Student: The target is the SseB protein N-terminal domain-containing protein from Desulfuromonas.

Target sequence: MTELDQALADYIEDEQKQGAFYDLVLNTKFYIPVYDEDKENVGKKDIQKDDSIEPVILESEGNHYLMMFENEERLSGWAKEQVSFVVLPGFVIVQMTPEKLYWAMNMGTDYQKQFVPEEISWLKDVVQQNLDEQEGAGEE

Starting minibinder sequence: SRPMLEEVERRVLRWLRRQGVERASVSAEELEVDPEIVSGATGPINVVVVSIELRGGITLVVHQFEPGHDADTLERVVVRILRRVLRRIR

A model of the two together, with the target as the first chain:
Amino acid sequence: MTELDQALADYIEDEQKQGAFYDLVLNTKFYIPVYDEDKENVGKKDIQKDDSIEPVILESEGNHYLMMFENEERLSGWAKEQVSFVVLPGFVIVQMTPEKLYWAMNMGTDYQKQFVPEEISWLKDVVQQNLDEQEGAGEE
Amino acid sequence: SRPMLEEVERRVLRWLRRQGVERASVSAEELEVDPEIVSGATGPINVVVVSIELRGGITLVVHQFEPGHDADTLERVVVRILRRVLRRIR
Repeated sequence: MTELDQALADYIEDEQKQGAFYDLVLNTKFYIPVYDEDKENVGKKDIQKDDSIEPVILESEGNHYLMMFENEERLSGWAKEQVSFVVLPGFVIVQMTPEKLYWAMNMGTDYQKQFVPEEISWLKDVVQQNLDEQEGAGEE
Repeated sequence: SRPMLEEVERRVLRWLRRQGVERASVSAEELEVDPEIVSGATGPINVVVVSIELRGGITLVVHQFEPGHDADTLERVVVRILRRVLRRIR
């Protein structure tokens, strides 16, 4: 059980814990599976430099889900094999997420959660507000 | 730049139509991200996120944007990935 797992469990039992849960999501580094043409170099990838990545997005019942996992063990357990991935913090993932996309967090564990597009849109607003406050504090 | 990203969108859509994909949408956006995600970065980095909706779902292509990149470079990157996508969903 991780700190994020506990925050999710607490939020499920007490709606007033949502702020603590979402703050933790935004600051958690997630392991995101990516498609990889180079089977010989399966492993962690970096978007630095000229690397191009294609995150794994799965369809279920007409919805499309970006897969994300709190650690490599959970990702490998879900995939049932070693796969390529990138590691990104939640606040970056929020900014990269297009409209209509869902998130599927920690699938296959007792601490799984699906995020709906409206929830992610609200998280985008939170991230943008935090950025605006940081910039506005230093200006005339 | 927005005009360059719009050119990428048009070129990718045109390529998809030549592959027989008649219903698709393409959206390209530039995003400035925190350097914390890139070891040794000295400042914010820019990425281009290209979202493609076509039969079989949604595809994201994430590519670090550098000065000197143009519509030709981004189109080649996106098309290479879309060839894989089309093979997977055929």

Tutor: Every structure and outcome here is a computed prediction, and none is a laboratory measurement.

Student: What do the binder substitutions R84->A and R88->F do in the first trial?

Tutor: They are predicted to destabilize the complex greatly. Both arginines form salt bridges with target E54, and R84 also pairs with target E37. The variant cannot be placed reliably, so lost charge pairing is a plausible but unconfirmed cause.

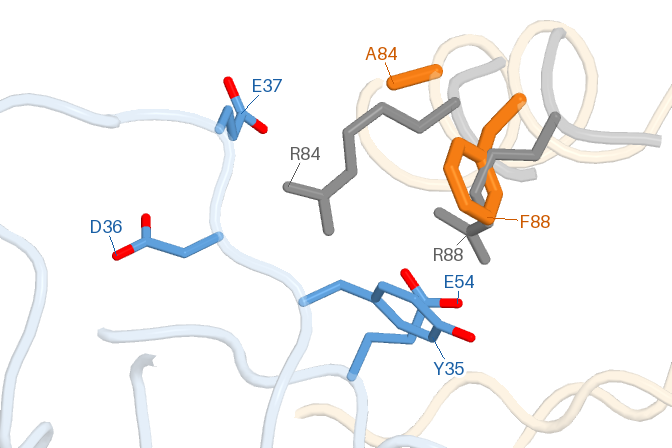
R84->A and R88->F overlaid on the earlier pose, with old side chains gray, new ones orange, and target residues including Y35, E37 and E54 blue. These views use one predicted model apiece and draw its polar contacts as dashes; only those that persist from model to model count as bonds in the text.

Student: What about E36->I with L60->Y, again on the starting design?

Tutor: The predicted effect is destabilizing. Binder I36 only grazes the target. Binder L60 rests against target P55, I57 and P98, whereas tyrosine trades P55 for L101. The larger ring may fit less well, though neither substitution is isolated.

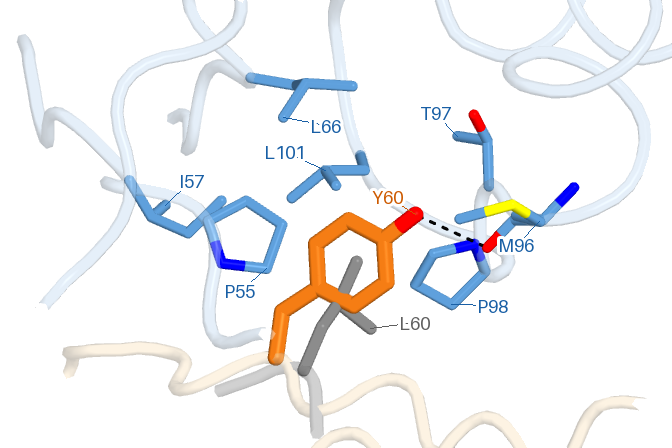
L60->Y beside target P55, I57, P98 and L101.

Student: And V38->I?

Tutor: Predicted stability is about the same, so valine stays. This loop residue exchanges target Q48 for I47, suggesting room for a slightly larger nonpolar side chain.

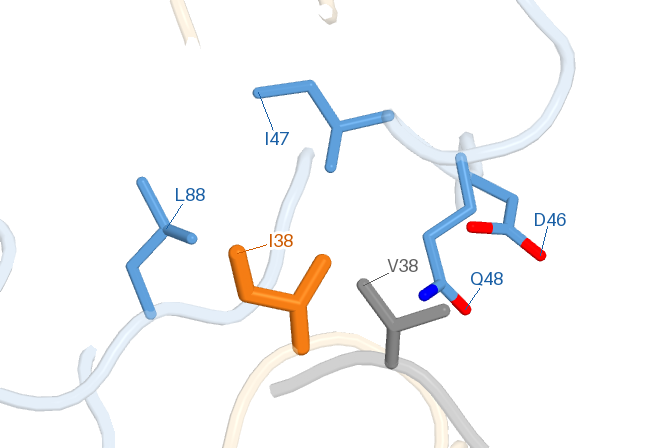
V38->I beside target I47 and Q48.

Student: How do E53->K and Q64->N fare?

Tutor: Together they are predicted to destabilize the complex. Binder N64 gains hydrogen bonds to the target backbone, but reversing the charge at binder position 53 removes a salt bridge with target K100. That loss may outweigh the new bonds.

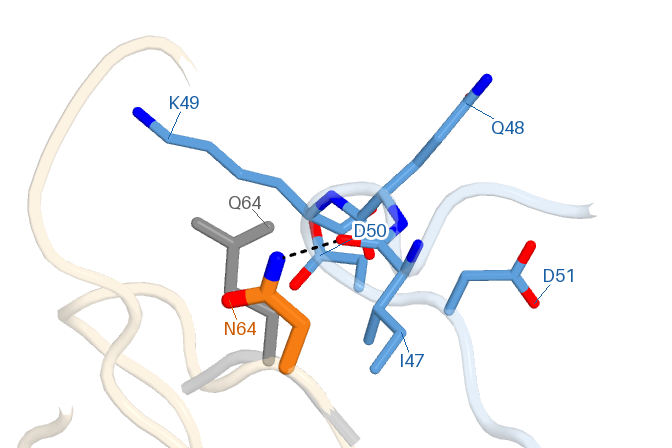
Q64->N beside target residues I47 through D51.

Student: What happens with I37->K and E53->Q?

Tutor: A less stable complex is predicted. Binder I37 lies against target L88, P89 and V92, a nonpolar patch that probably suits lysine poorly; K37 contacts only P89 and F91 there. Neutral Q53 also gives up the salt bridge to target K100.

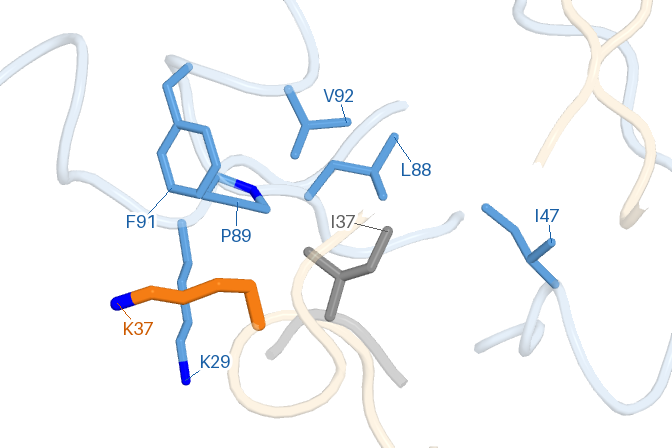
I37->K beside target L88, P89, F91 and V92.

Student: What about H63->F?

Tutor: It is predicted to stabilize the complex and gives the new best design so far. Histidine, on the binder's third strand, contacts target D50 and S52. The pose shifts, and phenylalanine meets target I53, P55 and M96, with a backbone hydrogen bond to I53. Covering that nonpolar surface plausibly helps.

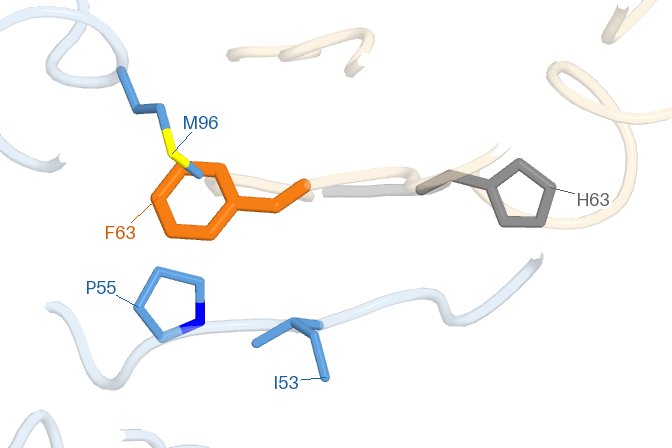
H63->F beside target I53, P55 and M96, with the old binder overlaid on the new pose.

Student: With F63 in place, what do E29->F and H69->Y do?

Tutor: The pair is predicted to stabilize the complex, and both are carried forward. Binder F29 rests against target Q95, where glutamate has no lasting contact. Binder Y69 keeps histidine's hydrogen bond to target D50 and adds packing. Either ring could help, as could the accompanying shift in pose.

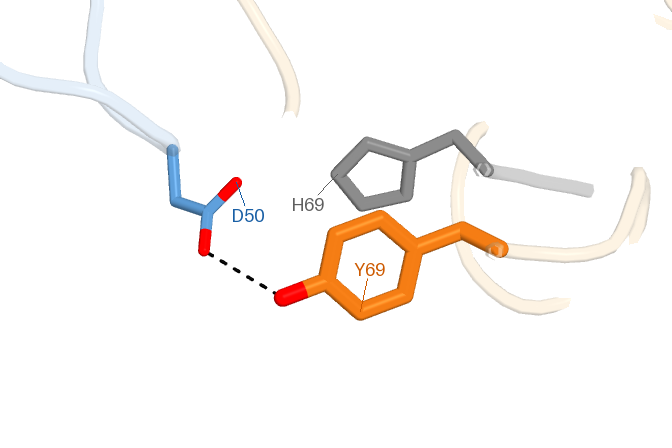
H69->Y beside target D50, with the old binder overlaid on the new pose.

Student: And V49->Y with I58->F?

Tutor: Strong destabilization is predicted. Binder Y49 adds contact with target P98, and F58 with target I57 and P98, but hydrogen bonds to target I47 and Q48 disappear elsewhere. The extra bulk may pry that end of the interface loose.

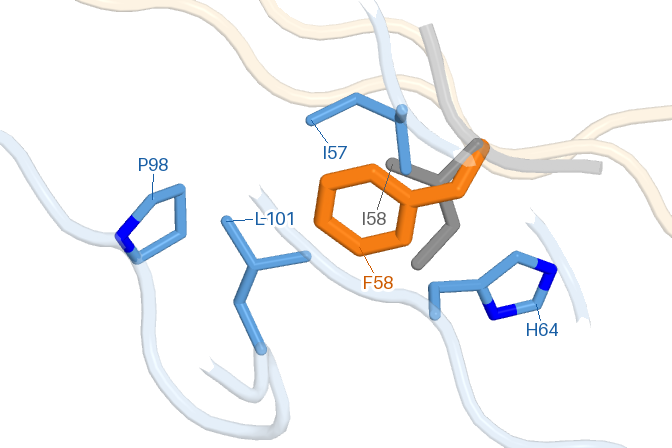
I58->F beside target I57, H64, P98 and L101.

Student: What does V77->I do?

Tutor: It leaves predicted stability essentially unchanged and is not kept. Neither side chain, on the binder's second helix, makes lasting contact with the target.

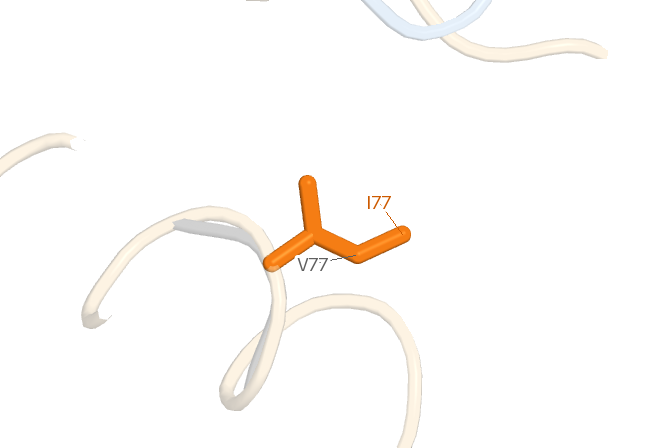
V77->I, with no target residue close enough to draw.

Student: How about I58->F with R88->K?

Tutor: Predicted stability holds about level, and neither is adopted. Binder K88 loses target Y35 but preserves the salt bridge with target E54. Binder F58 makes the same contacts as it does alongside Y49, which points to V49->Y, alone or in combination, as the earlier problem.

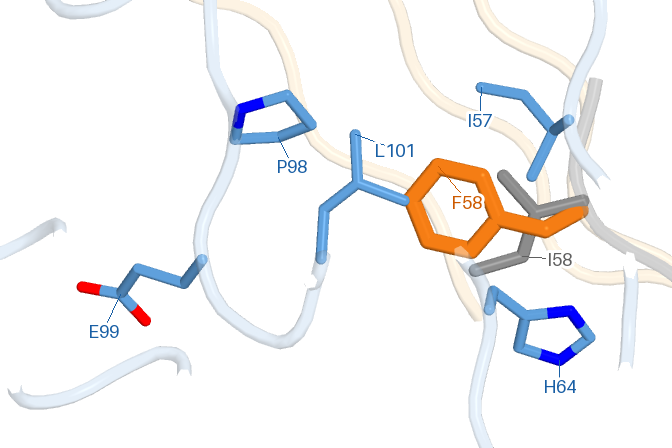
I58->F beside target I57, H64, P98, E99 and L101.

Student: What about V38->A and L60->M?

Tutor: They are predicted to destabilize the complex. Methionine keeps leucine's partners and adds target M96. Alanine, however, loses most of valine's contact with target I47 and K49, and neighbouring binder S39 loses its backbone bond to I47. A loosened loop may be responsible.

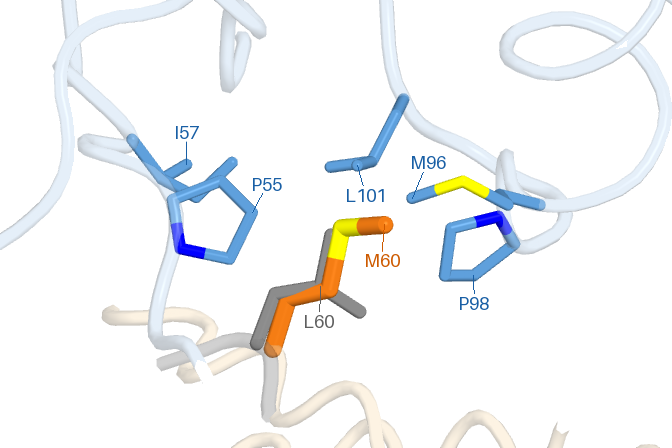
L60->M beside target P55, I57, M96 and P98.

Student: And R23->E?

Tutor: The complex is predicted to lose stability. Binder R23 sits near target K100, so reversing its charge looks attractive, yet glutamate finds no lasting partner. The pose shifts, separating binder F29 from target Q95 and binder I58 from target H64. Local charge alone does not explain this result.

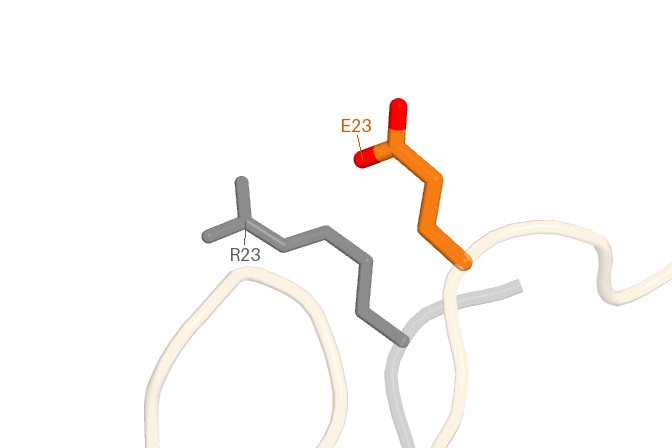
R23->E, with the old binder overlaid on the new pose and no target residue close enough to draw.

Student: What happens with L60->R?

Tutor: It is predicted to destabilize the complex severely, leaving no reliable pose. Leucine sits against target P55, I57 and P98, and burying a charge among those nonpolar side chains is probably costly.

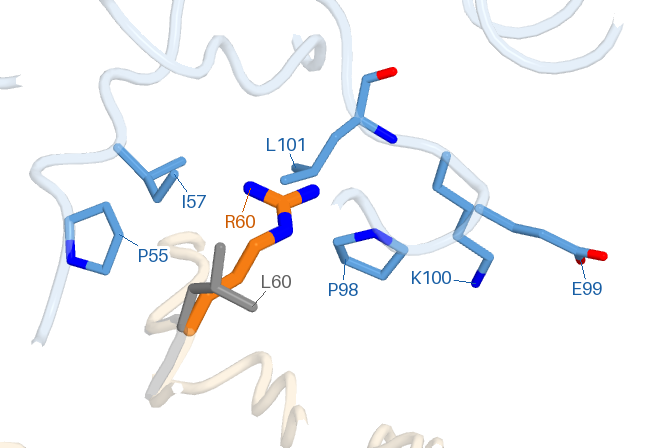
L60->R overlaid on the earlier pose, beside target P55, I57 and P98.

Student: How does R88->F fare alone?

Tutor: Destabilization is predicted. Arginine lies against target Y35 and pairs with target E54; phenylalanine holds neither, and the pose shifts. Since the lysine variant is tolerated, positive charge seems to be what matters here.

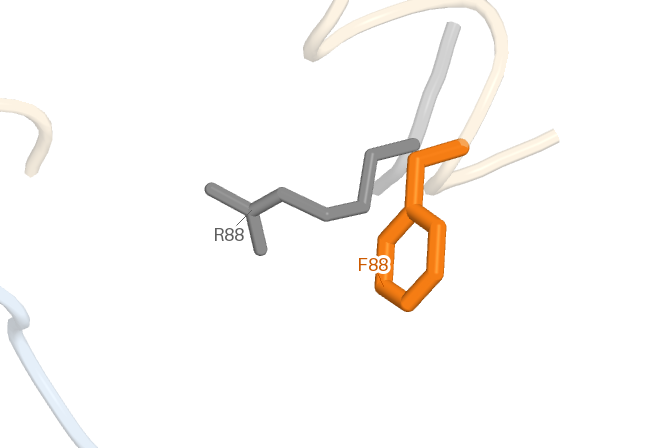
R88->F, with the old binder overlaid on the new pose and no target residue close enough to draw.

Student: What about I58->L?

Tutor: No real change in stability is predicted, so isoleucine stays. Leucine keeps target H64 and exchanges target L101 for I57. This position appears to accept several hydrophobic shapes.

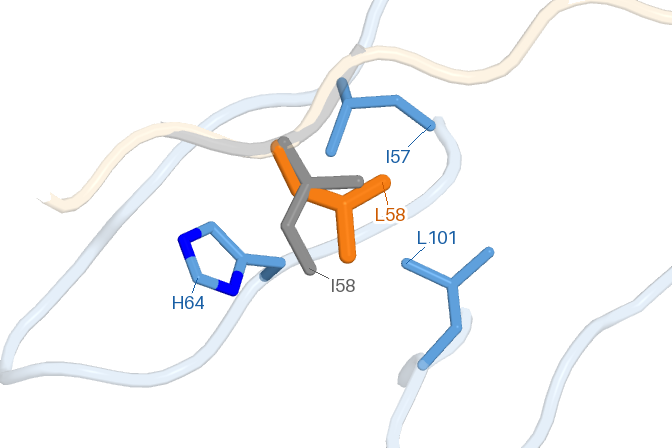
I58->L beside target I57, H64 and L101.

Student: And S39->A with Y69->N?

Tutor: This pair is predicted to destabilize the complex. Binder A39 loses the backbone hydrogen bond to target I47, while N69 only brushes target D50. Binder Q64 also loses bonds to the target backbone, so the hold on this whole segment seems to slacken.

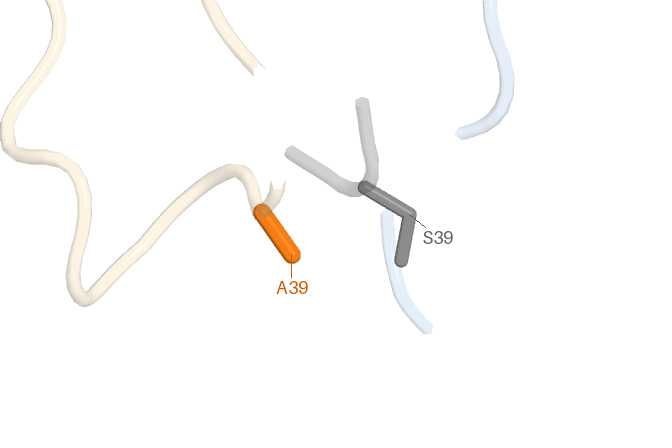
S39->A, with the old binder overlaid on the new pose and no target residue close enough to draw.

Student: What do S39->L and E53->Q do?

Tutor: They lower the predicted stability. Binder L39 keeps the backbone bond and adds contact with target Q48. Binder E53 by now only grazes target H64 and K100, and glutamine loses even that. The pose shifts, but these contacts offer no clear explanation.

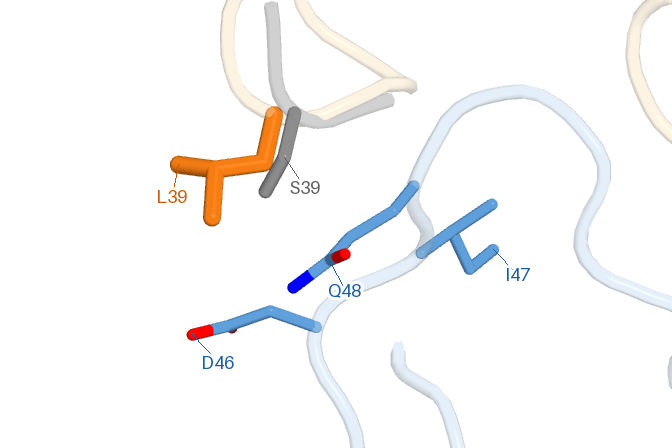
S39->L beside target D46, I47 and Q48.

Student: How about F63->L with E66->D?

Tutor: The prediction is a destabilized complex. In the best design so far, binder F63 has settled against target S52; leucine instead reaches target I53, P55 and M96. Binder D66 retains the salt bridge with target K49 but loses a hydrogen bond to target D50, and binder F29 leaves target Q95. Those losses may outweigh leucine's gains.

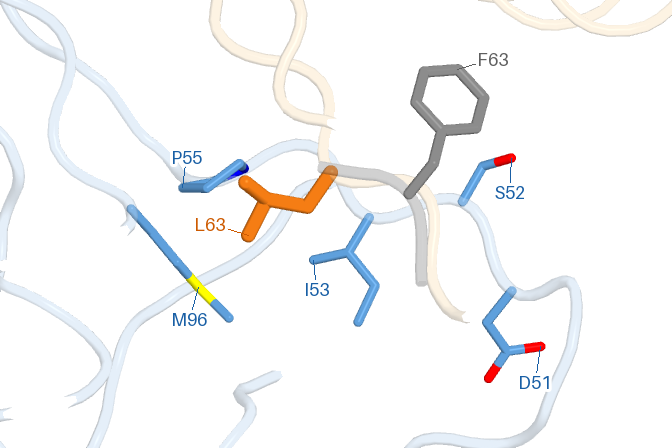
F63->L beside target S52, I53, P55 and M96.

Student: And F65->V?

Tutor: It is predicted to destabilize the complex greatly. Binder F65 only skims target D50, and valine makes no lasting contact, so direct contacts hardly explain so large an effect. The ring may support the binder's own structure, since binder F29 and L31 also lose or change partners.

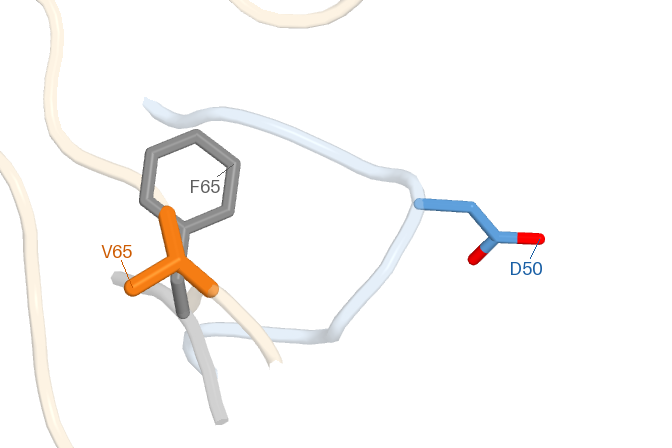
F65->V beside target D50.

Student: Which design is best overall?

Tutor: The one carrying E29->F, H63->F and H69->Y, which is predicted to form a far more stable complex than the starting design, with a confidently modelled interface.

Final sequence: SRPMLEEVERRVLRWLRRQGVERASVSAFELEVDPEIVSGATGPINVVVVSIELRGGITLVVFQFEPGYDADTLERVVVRILRRVLRRIR

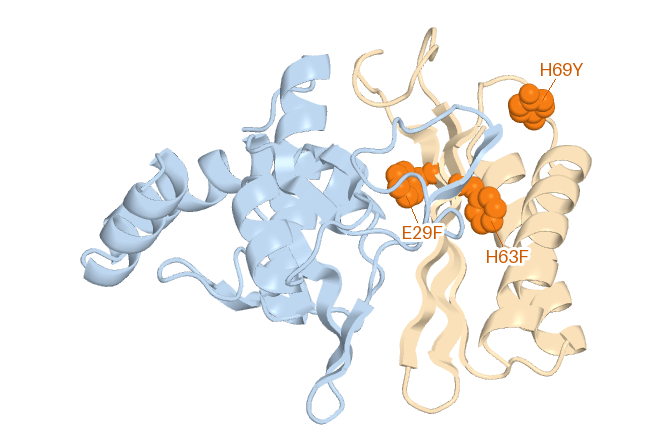
The final complex, with the target pale blue, the binder pale orange and the side chains changed from the start as orange spheres.

Student: What does this target want from a binder?

Tutor: The predictions favor a binder strand that pairs with the target backbone, through V62 to target I53 and Q64 to target D50 and D51. Beside it, they favor nonpolar side chains: leucine at binder position 60 against target P55, I57 and P98, compact V49 against target M96, and a hydrophobic residue at 58, where shape matters less.

On the binder, they also favor phenylalanine at 63 and 65, and the aromatic pair F29 and Y69 facing target Q95 and D50. Binder V38 and S39 hold the target loop around I47, while a positive side chain at binder position 88 complements target E54.

They argue against arginine at binder position 60, glutamate at 23, valine at 65 and loss of the charge at 88. Enlarging V49, shrinking V38 or Y69, charging I37 and replacing E53 on the binder also look unfavorable, though that evidence comes only from paired substitutions.